# Reading a minibinder's interface with a cysteine hydrolase

The target, a cysteine hydrolase family protein from Bacillota: MAQALIVIDIQEGLVKENPYNAKNFISNTKAIIQHFRDQNIEVIYIRHSENEGLLATGSDNWQVYHELKPQENEKIFNKYYNSIFKDTELKEYLNRKNITDVTFVGMQVEFCIDTSVKVGFEYGYNITIVEDAISTFDNEYLPADTILSFYKEKIWRNRFAQLKTTNEMLSIN

The starting minibinder, 63 residues long: MLTLHRYMGGYLVRFRGKPFQWRALRRGASRRELERALRKVVRYFPALSRDQQDRILEFFAEH

Folding the sequences together gives this model.
Amino acid sequence: MAQALIVIDIQEGLVKENPYNAKNFISNTKAIIQHFRDQNIEVIYIRHSENEGLLATGSDNWQVYHELKPQENEKIFNKYYNSIFKDTELKEYLNRKNITDVTFVGMQVEFCIDTSVKVGFEYGYNITIVEDAISTFDNEYLPADTILSFYKEKIWRNRFAQLKTTNEMLSIN
Amino acid sequence: MLTLHRYMGGYLVRFRGKPFQWRALRRGASRRELERALRKVVRYFPALSRDQQDRILEFFAEH
């Protein structure tokens, strides 16, 4: 049973806008990426892409955040929808690699993370979310910390995914 | 510093390190309607100076 880390939408234009708890979010994600690399476990990157606006395809803002720079051998998928699976080759790639267990880090909690968790659950993946390596922004309904607590505790935990802290993940192996 | 972006079919604003995201306002909204909406949905908008409020309102009038 092979595993992968999926780094979702941690892009220059979004990180520059200071998502909730940004310093810890990035620091924890860097540690998780290095941990998976040290274990020779697949690390996959997703870029959210738009025809125009902040994450316009090909712009500097659209690139993976520079502190998380993908290695040459690490796969990158570009998406135009909330789901990491929608109109991407990701599912086919995971199948070719015999990957059944996926770990998610990234943003935004209530958009691309939530959609991808639920679609991935329906596809039968075993999902872990690193609960202190995800983030989002305040919106017109809720502050970001409330969004995080709501999705972690009311929606995801033990319903769609396991949730682990960065420290718990680093203690594995 | 103030940044303003179109993003995910809506807007992302950041002022003095504090971001806020919301859905797009109706097309054709007047400056007064935009200001009223911003005061309700962007928590730090009322605390901005009048010049800063005007910059945000002008951005939405142009975009």
């Amino acid at each position: 049973m092979a595993q992968a880390l999926i780094v979702i939408d941690i892009q220059e234009g979004l990180v520059k806008e200071n998502p909730y708890n940004a310093k810890n979010f990035i620091s924890n994600t860097k540690a998780i990426i290095q941990h998976f690399r040290d274990q020779n476990i697949e690390v996959i990157y997703i870029r959210h892409s738009e025809n125009e606006g902040l994450l316009a395809t090909g712009s500097d803002n659209w690139q993976v955040y520079h502190e998380l720079k993908p290695q040459e051998n690490e796969k990158i998928f570009n998406k135009y929808y909330n789901s990491i699976f929608k109109d991407t080759e990701l599912k086919e790639y995971l199948n070719r690699k015999n990957i059944t267990d996926v770990t998610f880090v990234g943003m935004q909690v209530e958009f691309c993370i939530d959609t991808s968790v639920k679609v991935g659950f329906e596809y039968g993946y075993n999902i872990t979310i690193v609960e202190d390596a995800i983030s989002t922004f305040d919106n017109e309904y809720l502050p970001a910390d409330t969004i995080l607590s709501f999705y972690k505790e009311k929606i995801w935990r033990n319903r769609f995914a396991q949730l682990k802290t960065t420290n718990e993940m680093l203690s594995i192996n | 510093m103030l940044t303003l972006h179109r993003y995910m079919g809506g807007y992302l604003v950041r002022f003095r390190g504090k971001p806020f995201q919301w859905r797009a306002l109706r097309r054709g909204a007047s400056r007064r309607e935009l200001e009223r909406a911003l005061r309700k949905v962007v928590r730090y908008f009322p605390a901005l100076s009048r010049d800063q409020q005007d910059r945000i309102l002008e951005f939405f009038a142009e975009h």

The site is mostly loops. The binder's first strand meets target E17, L54 and Q108, while its third runs along target F137 to E140, making backbone hydrogen bonds.

Nothing here is measured: structures and outcomes alike are computed predictions. Each candidate changes the incumbent, the best binder so far, and is compared with it.

## Q21M

Problem: Is Q21M bad news for binding?

Solution: Yes, predicted binding suffers. In the third strand, binder Q21 hydrogen-bonds to target Q108 and pairs backbones with target D138 and E140. Methionine yields no reliable placement, perhaps because it lacks glutamine's amide.

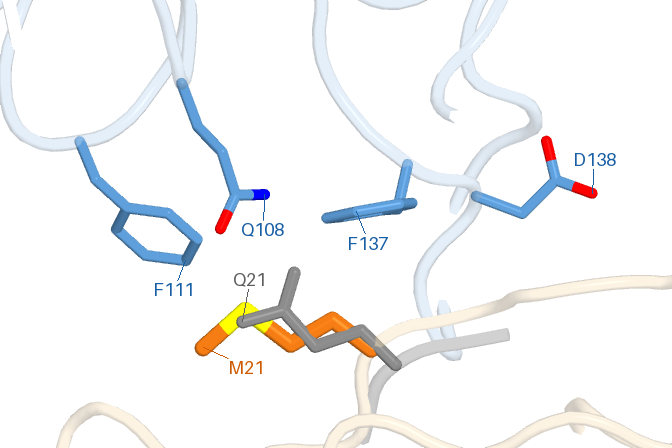
Q21M near target Q108, F111, F137 and D138, with the old side chain gray, the new orange and the target blue. Dashes in these pictures mark polar contacts in a single prediction; the text counts only contacts that most of the models share.

## R6Q

Problem: Should R6Q count as a downgrade?

Solution: Yes, a predicted downgrade. This first-strand position keeps its backbone bond to target L54, but binder Q21 loses its bond to target E140, suggesting an indirect cost.

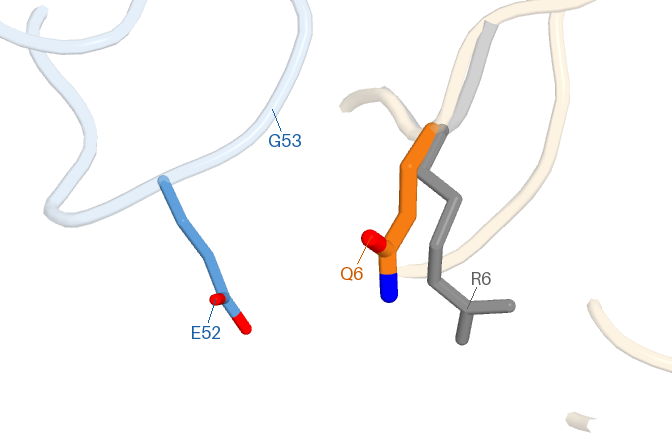
R6Q beside target E52 and G53.

## Q21H

Problem: Is the Q21H candidate a weaker or stronger partner?

Solution: Weaker, by prediction, with no dependable bound structure. Histidine can form hydrogen bonds, but its ring may not reach target Q108 as glutamine does.

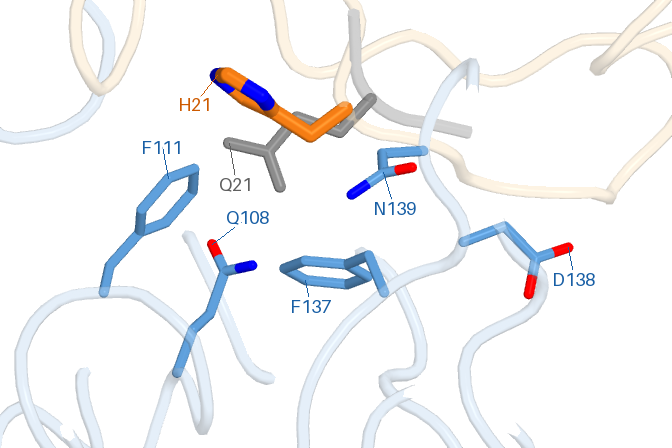
Q21H with target Q108, F111 and F137 to N139.

## P19A/Q21L

Problem: Before it goes on the order sheet, does P19A/Q21L hurt binding?

Solution: Yes, modelled binding suffers, and the binder's placement is uncertain. Gone are the proline resting against target N18 and F137 and the amide serving target Q108; either loss could be responsible.

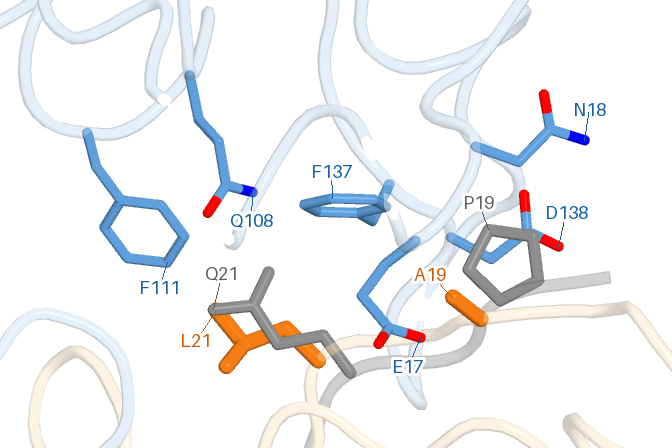
P19A/Q21L among target E17, N18, Q108 and F137.

## F20W

Problem: Does F20W spell trouble?

Solution: Yes, predicted binding falls. Binder F20, in the third strand, lies against target D138, N139 and E140. Tryptophan gives no trustworthy complex, possibly because it is too bulky.

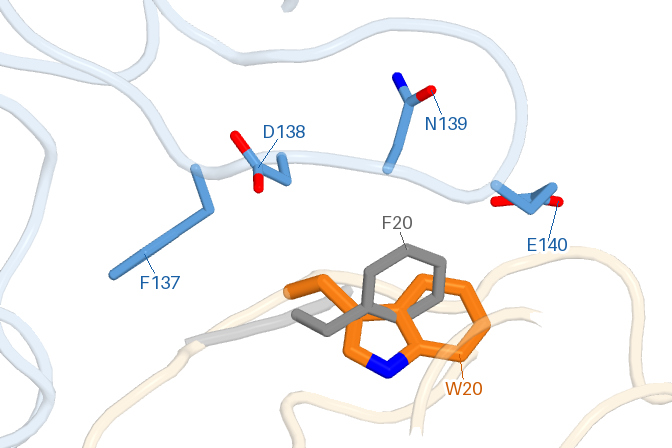
F20W along target F137 to E140.

## F20Y

Problem: Is F20Y a step down from the incumbent?

Solution: No, a lateral move in the predictions, so the incumbent stays. Tyrosine keeps phenylalanine's contacts and adds a hydrogen bond to the backbone of target E140, without evident benefit.

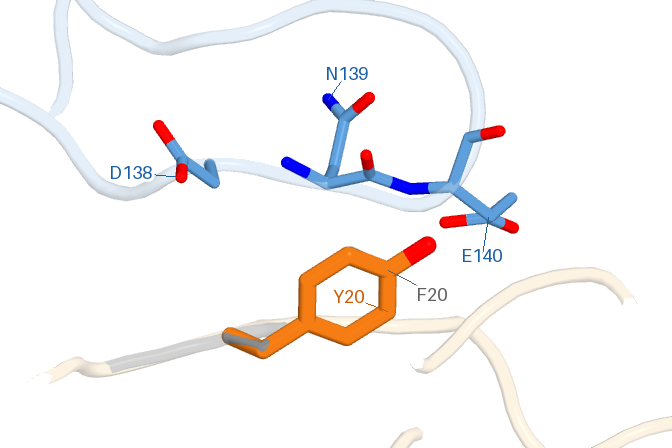
F20Y beside target D138, N139 and E140.

## W22V

Problem: Does W22V make a weaker or stronger partner?

Solution: Stronger, as modelled, and it becomes the incumbent. The third-strand tryptophan leans on target E140, whereas valine only grazes it, and binder Q21 loses its backbone bond there. These losses do not explain the gain; valine's preference for strands might.

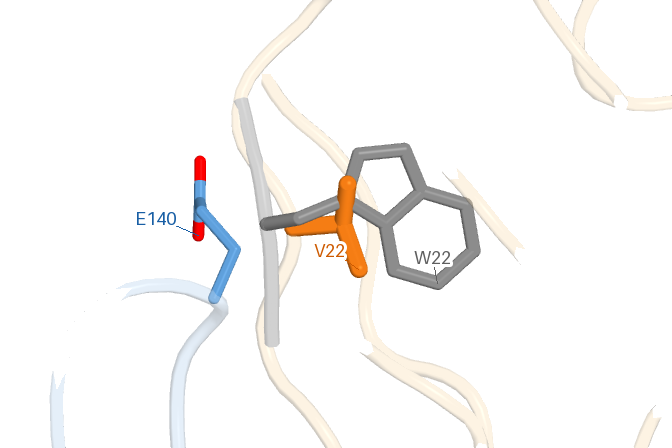
W22V next to target E140.

## F20W on the W22V background

Problem: Would adding F20W to the order now hurt binding?

Solution: Yes, computed binding suffers. Either ring touches target D138 in this background, so the contacts leave the decline unexplained.

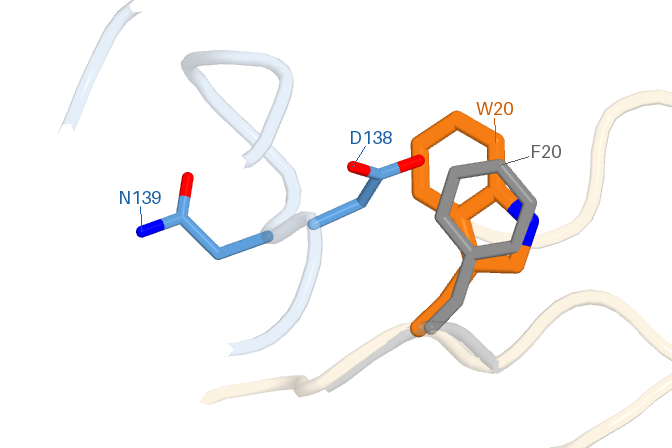
F20W near target D138 and N139.

## R14T

Problem: Frankly, is R14T bad news?

Solution: No, predicted binding rises sharply, making this the incumbent. In the second strand, a salt bridge to target E17 becomes a hydrogen bond. Binder M8 and Q21 gain contact with target H48 and F137 respectively, and binder Y44 hydrogen-bonds to target D138, though binder V41 leaves target E140. Short, strand-friendly threonine may let the whole binder seat better.

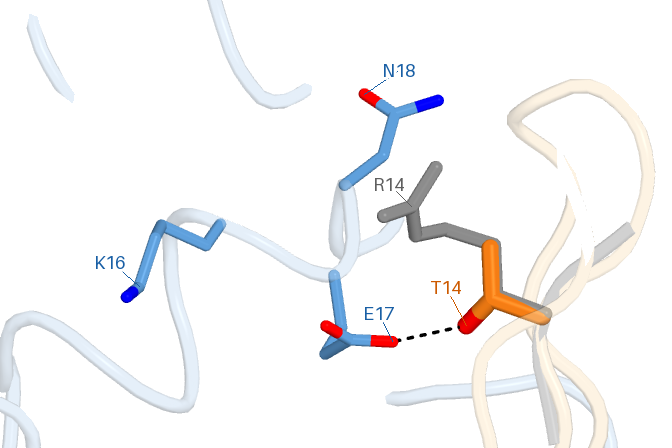
R14T facing target K16, E17 and N18.

## G10N

Problem: Should G10N be considered a downgrade?

Solution: Yes, a large predicted downgrade. The second-strand glycine has no lasting target contact, and asparagine merely brushes target F111. Binder Y44 loses its hold on target D138, which may contribute.

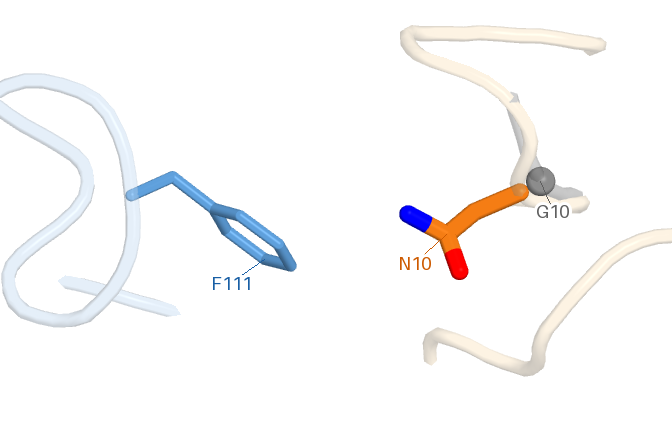
G10N near target F111.

## Y7H

Problem: Does Y7H weaken or strengthen the partnership?

Solution: It is predicted to weaken it greatly. In the first strand, histidine keeps the hydrogen bond to target Q108 and contact with target L14 and L54, but loses tyrosine's packing against target L55 and Q108. Binder Y44 also releases target D138. The smaller ring probably fills this largely hydrophobic patch less well.

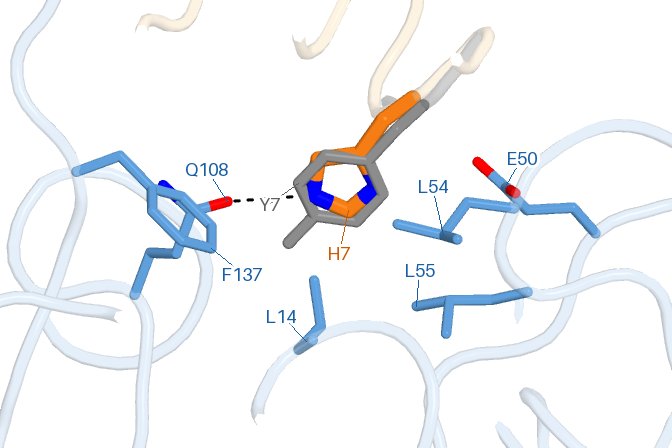
Y7H among target L14, L54, L55 and Q108.

## R27K

Problem: Before ordering, does R27K cost any binding?

Solution: No, it is essentially neutral as modelled, and is not kept. The binder loop loses a salt bridge to target E52, which apparently contributes little.

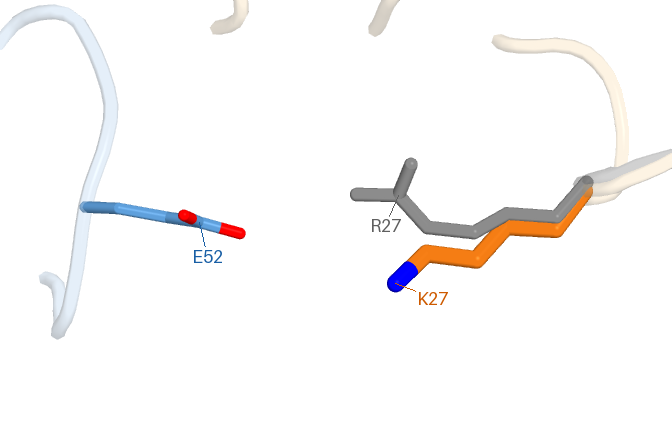
R27K beside target E52.

## F20W on the R14T/W22V background

Problem: Is F20W bad news for this incumbent?

Solution: Yes, predicted binding drops steeply. Tryptophan touches target D138 and N139 but loses target E140. The contacts gained with R14T disappear, and a new salt bridge from binder R6 to target E52 does not compensate. The larger ring may shift the binder.

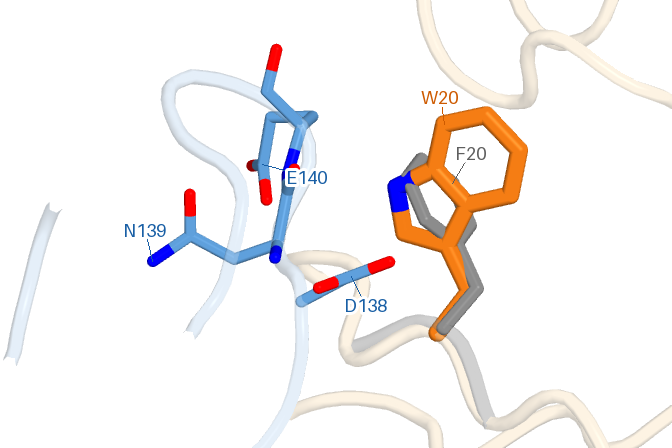
F20W against target D138, N139 and E140.

## M8E/R23K

Problem: Does M8E/R23K rank as a downgrade?

Solution: Yes, a severe one in the predictions. Binder positions 8, in a loop, and 23, in the third strand, keep their backbone bonds to target E50 and E140 respectively. However, glutamate loses methionine's contact with target H48 and C112, while binder Q21 leaves target F137 and binder Y44 leaves target D138. Repulsion from target E50 is plausible, but neither change is tested alone.

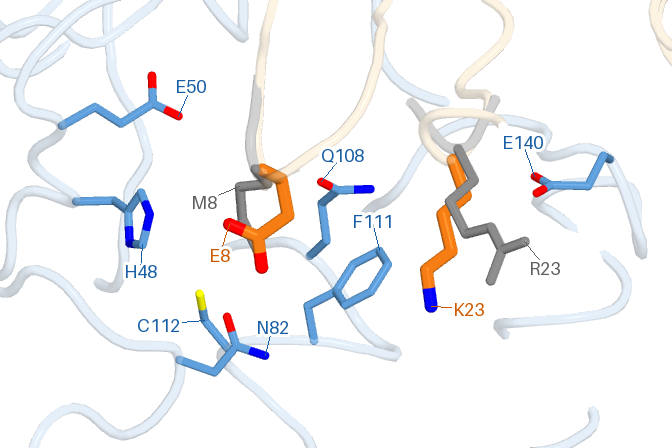
M8E/R23K with target H48, E50, F111, C112 and E140.

## R6M

Problem: Is the R6M candidate weaker or stronger?

Solution: Neither, by prediction, and the incumbent stands. Methionine preserves the backbone bond to target L54 and adds contact with target E52 and G53, apparently to little effect.

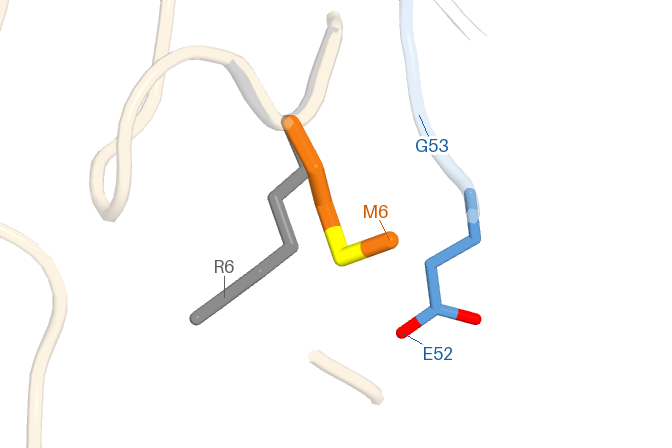
R6M alongside target E52 and G53.

## M8S/P19T

Problem: If M8S/P19T goes on the order sheet, does binding suffer?

Solution: No, the pair is computed to be neutral and is not adopted. Serine hydrogen-bonds to target H48 but gives up target F111 and C112; threonine bonds to the backbone of target E17 but leaves target N18. Binder Y7 and F20 also shed some packing. The new polar bonds may offset these losses.

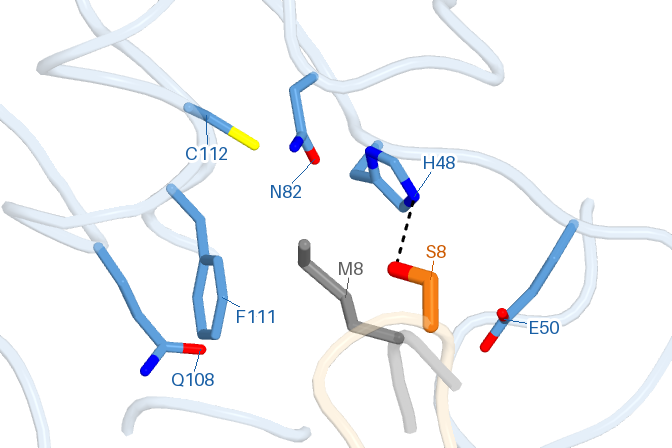
M8S near target H48, E50, F111 and C112.

## Q21L

Problem: Plainly put, is Q21L bad for binding?

Solution: Yes, modelled binding suffers badly. Leucine reaches target F111 but forfeits the hydrogen bonds to target Q108 and E140, and binder Y44 parts from target D138. Hydrophobic contact seems a poor substitute for glutamine's polar fit.

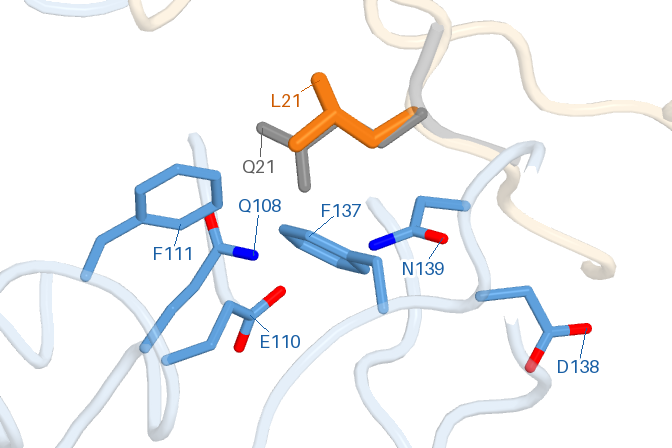
Q21L among target Q108, F111, F137 and D138.

## G10N/L34R

Problem: Is G10N/L34R a downgrade from the incumbent?

Solution: No, a predicted upgrade, and both changes carry forward. Binder N10 skims target F111, binder position 34 in the helix has no persistent target contact before or after, and binder Y7 loses packing against target Q108. The contacts offer no explanation. Since G10N alone fares much worse, L34R appears to make the difference, perhaps through the binder's own fold.

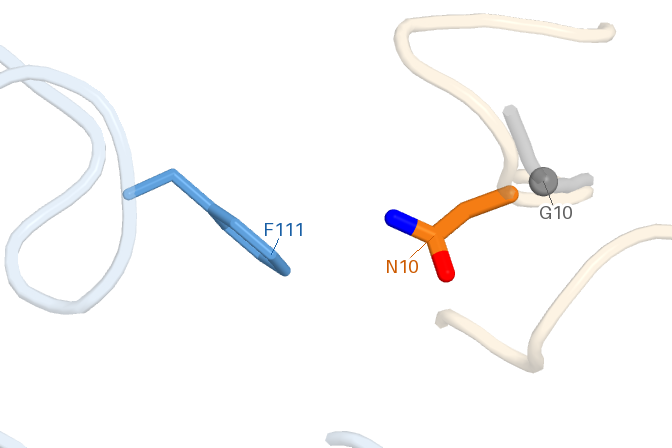
G10N beside target F111.

## P19L

Problem: Does P19L give a weaker or stronger partner?

Solution: Far weaker, as predicted. In the third strand, leucine retains target E17 and F137 but loses target N18, and binder T3 and H5 lose their hydrogen bonds to target E17. New contacts with target H48 and E110 do not compensate. The bulkier residue may displace this edge of the interface.

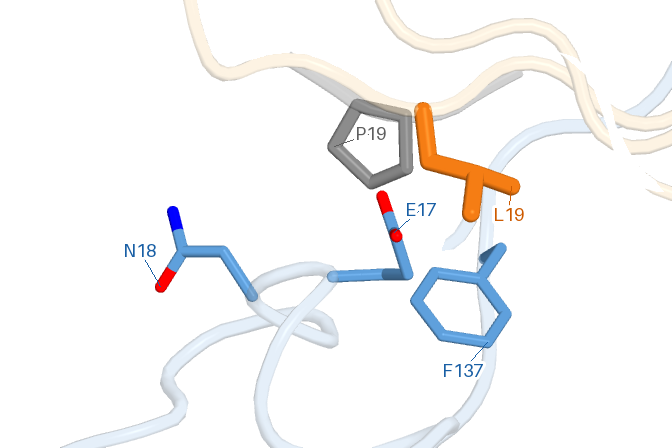
P19L against target E17, N18 and F137.

## The resulting design

The best design carries G10N/R14T/W22V/L34R and ranks far above the start, with a confidently predicted interface: MLTLHRYMGNYLVTFRGKPFQVRALRRGASRRERERALRKVVRYFPALSRDQQDRILEFFAEH

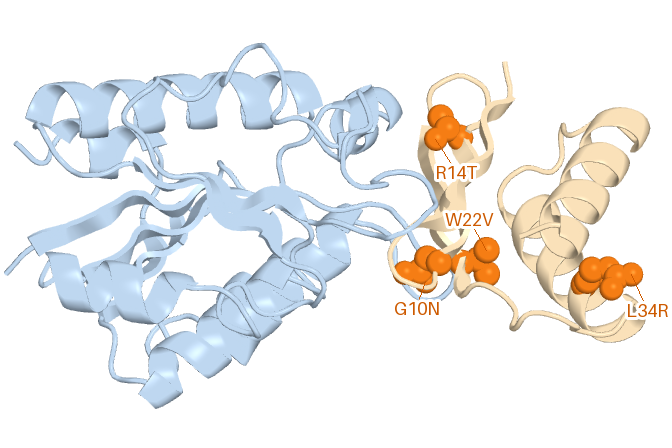
The final complex, with the target pale blue, the binder pale orange and the changed side chains as orange spheres.

## What this target wants

The predictions favor binder strands that make backbone bonds to target L54, D138 and E140. Binder Y7 supplies a large aromatic ring for the target's leucine patch, and both it and binder Q21 hydrogen-bond to target Q108. Binder position 20 suits phenylalanine or tyrosine, while polar T3, H5 and T14 on the binder gather around target E17.

Elsewhere on the binder, they favor compact, branched residues at 14 and 22, and arginine at 34 alongside N10. Methionine at 8 and proline at 19 serve well, with serine and threonine tolerated as a pair. Extra hydrogen bonds or salt bridges do not reliably help.

They disfavor methionine, histidine or leucine at binder position 21, tryptophan at 20, histidine at 7, leucine at 19, glutamine at 6, M8E/R23K together, and G10N alone.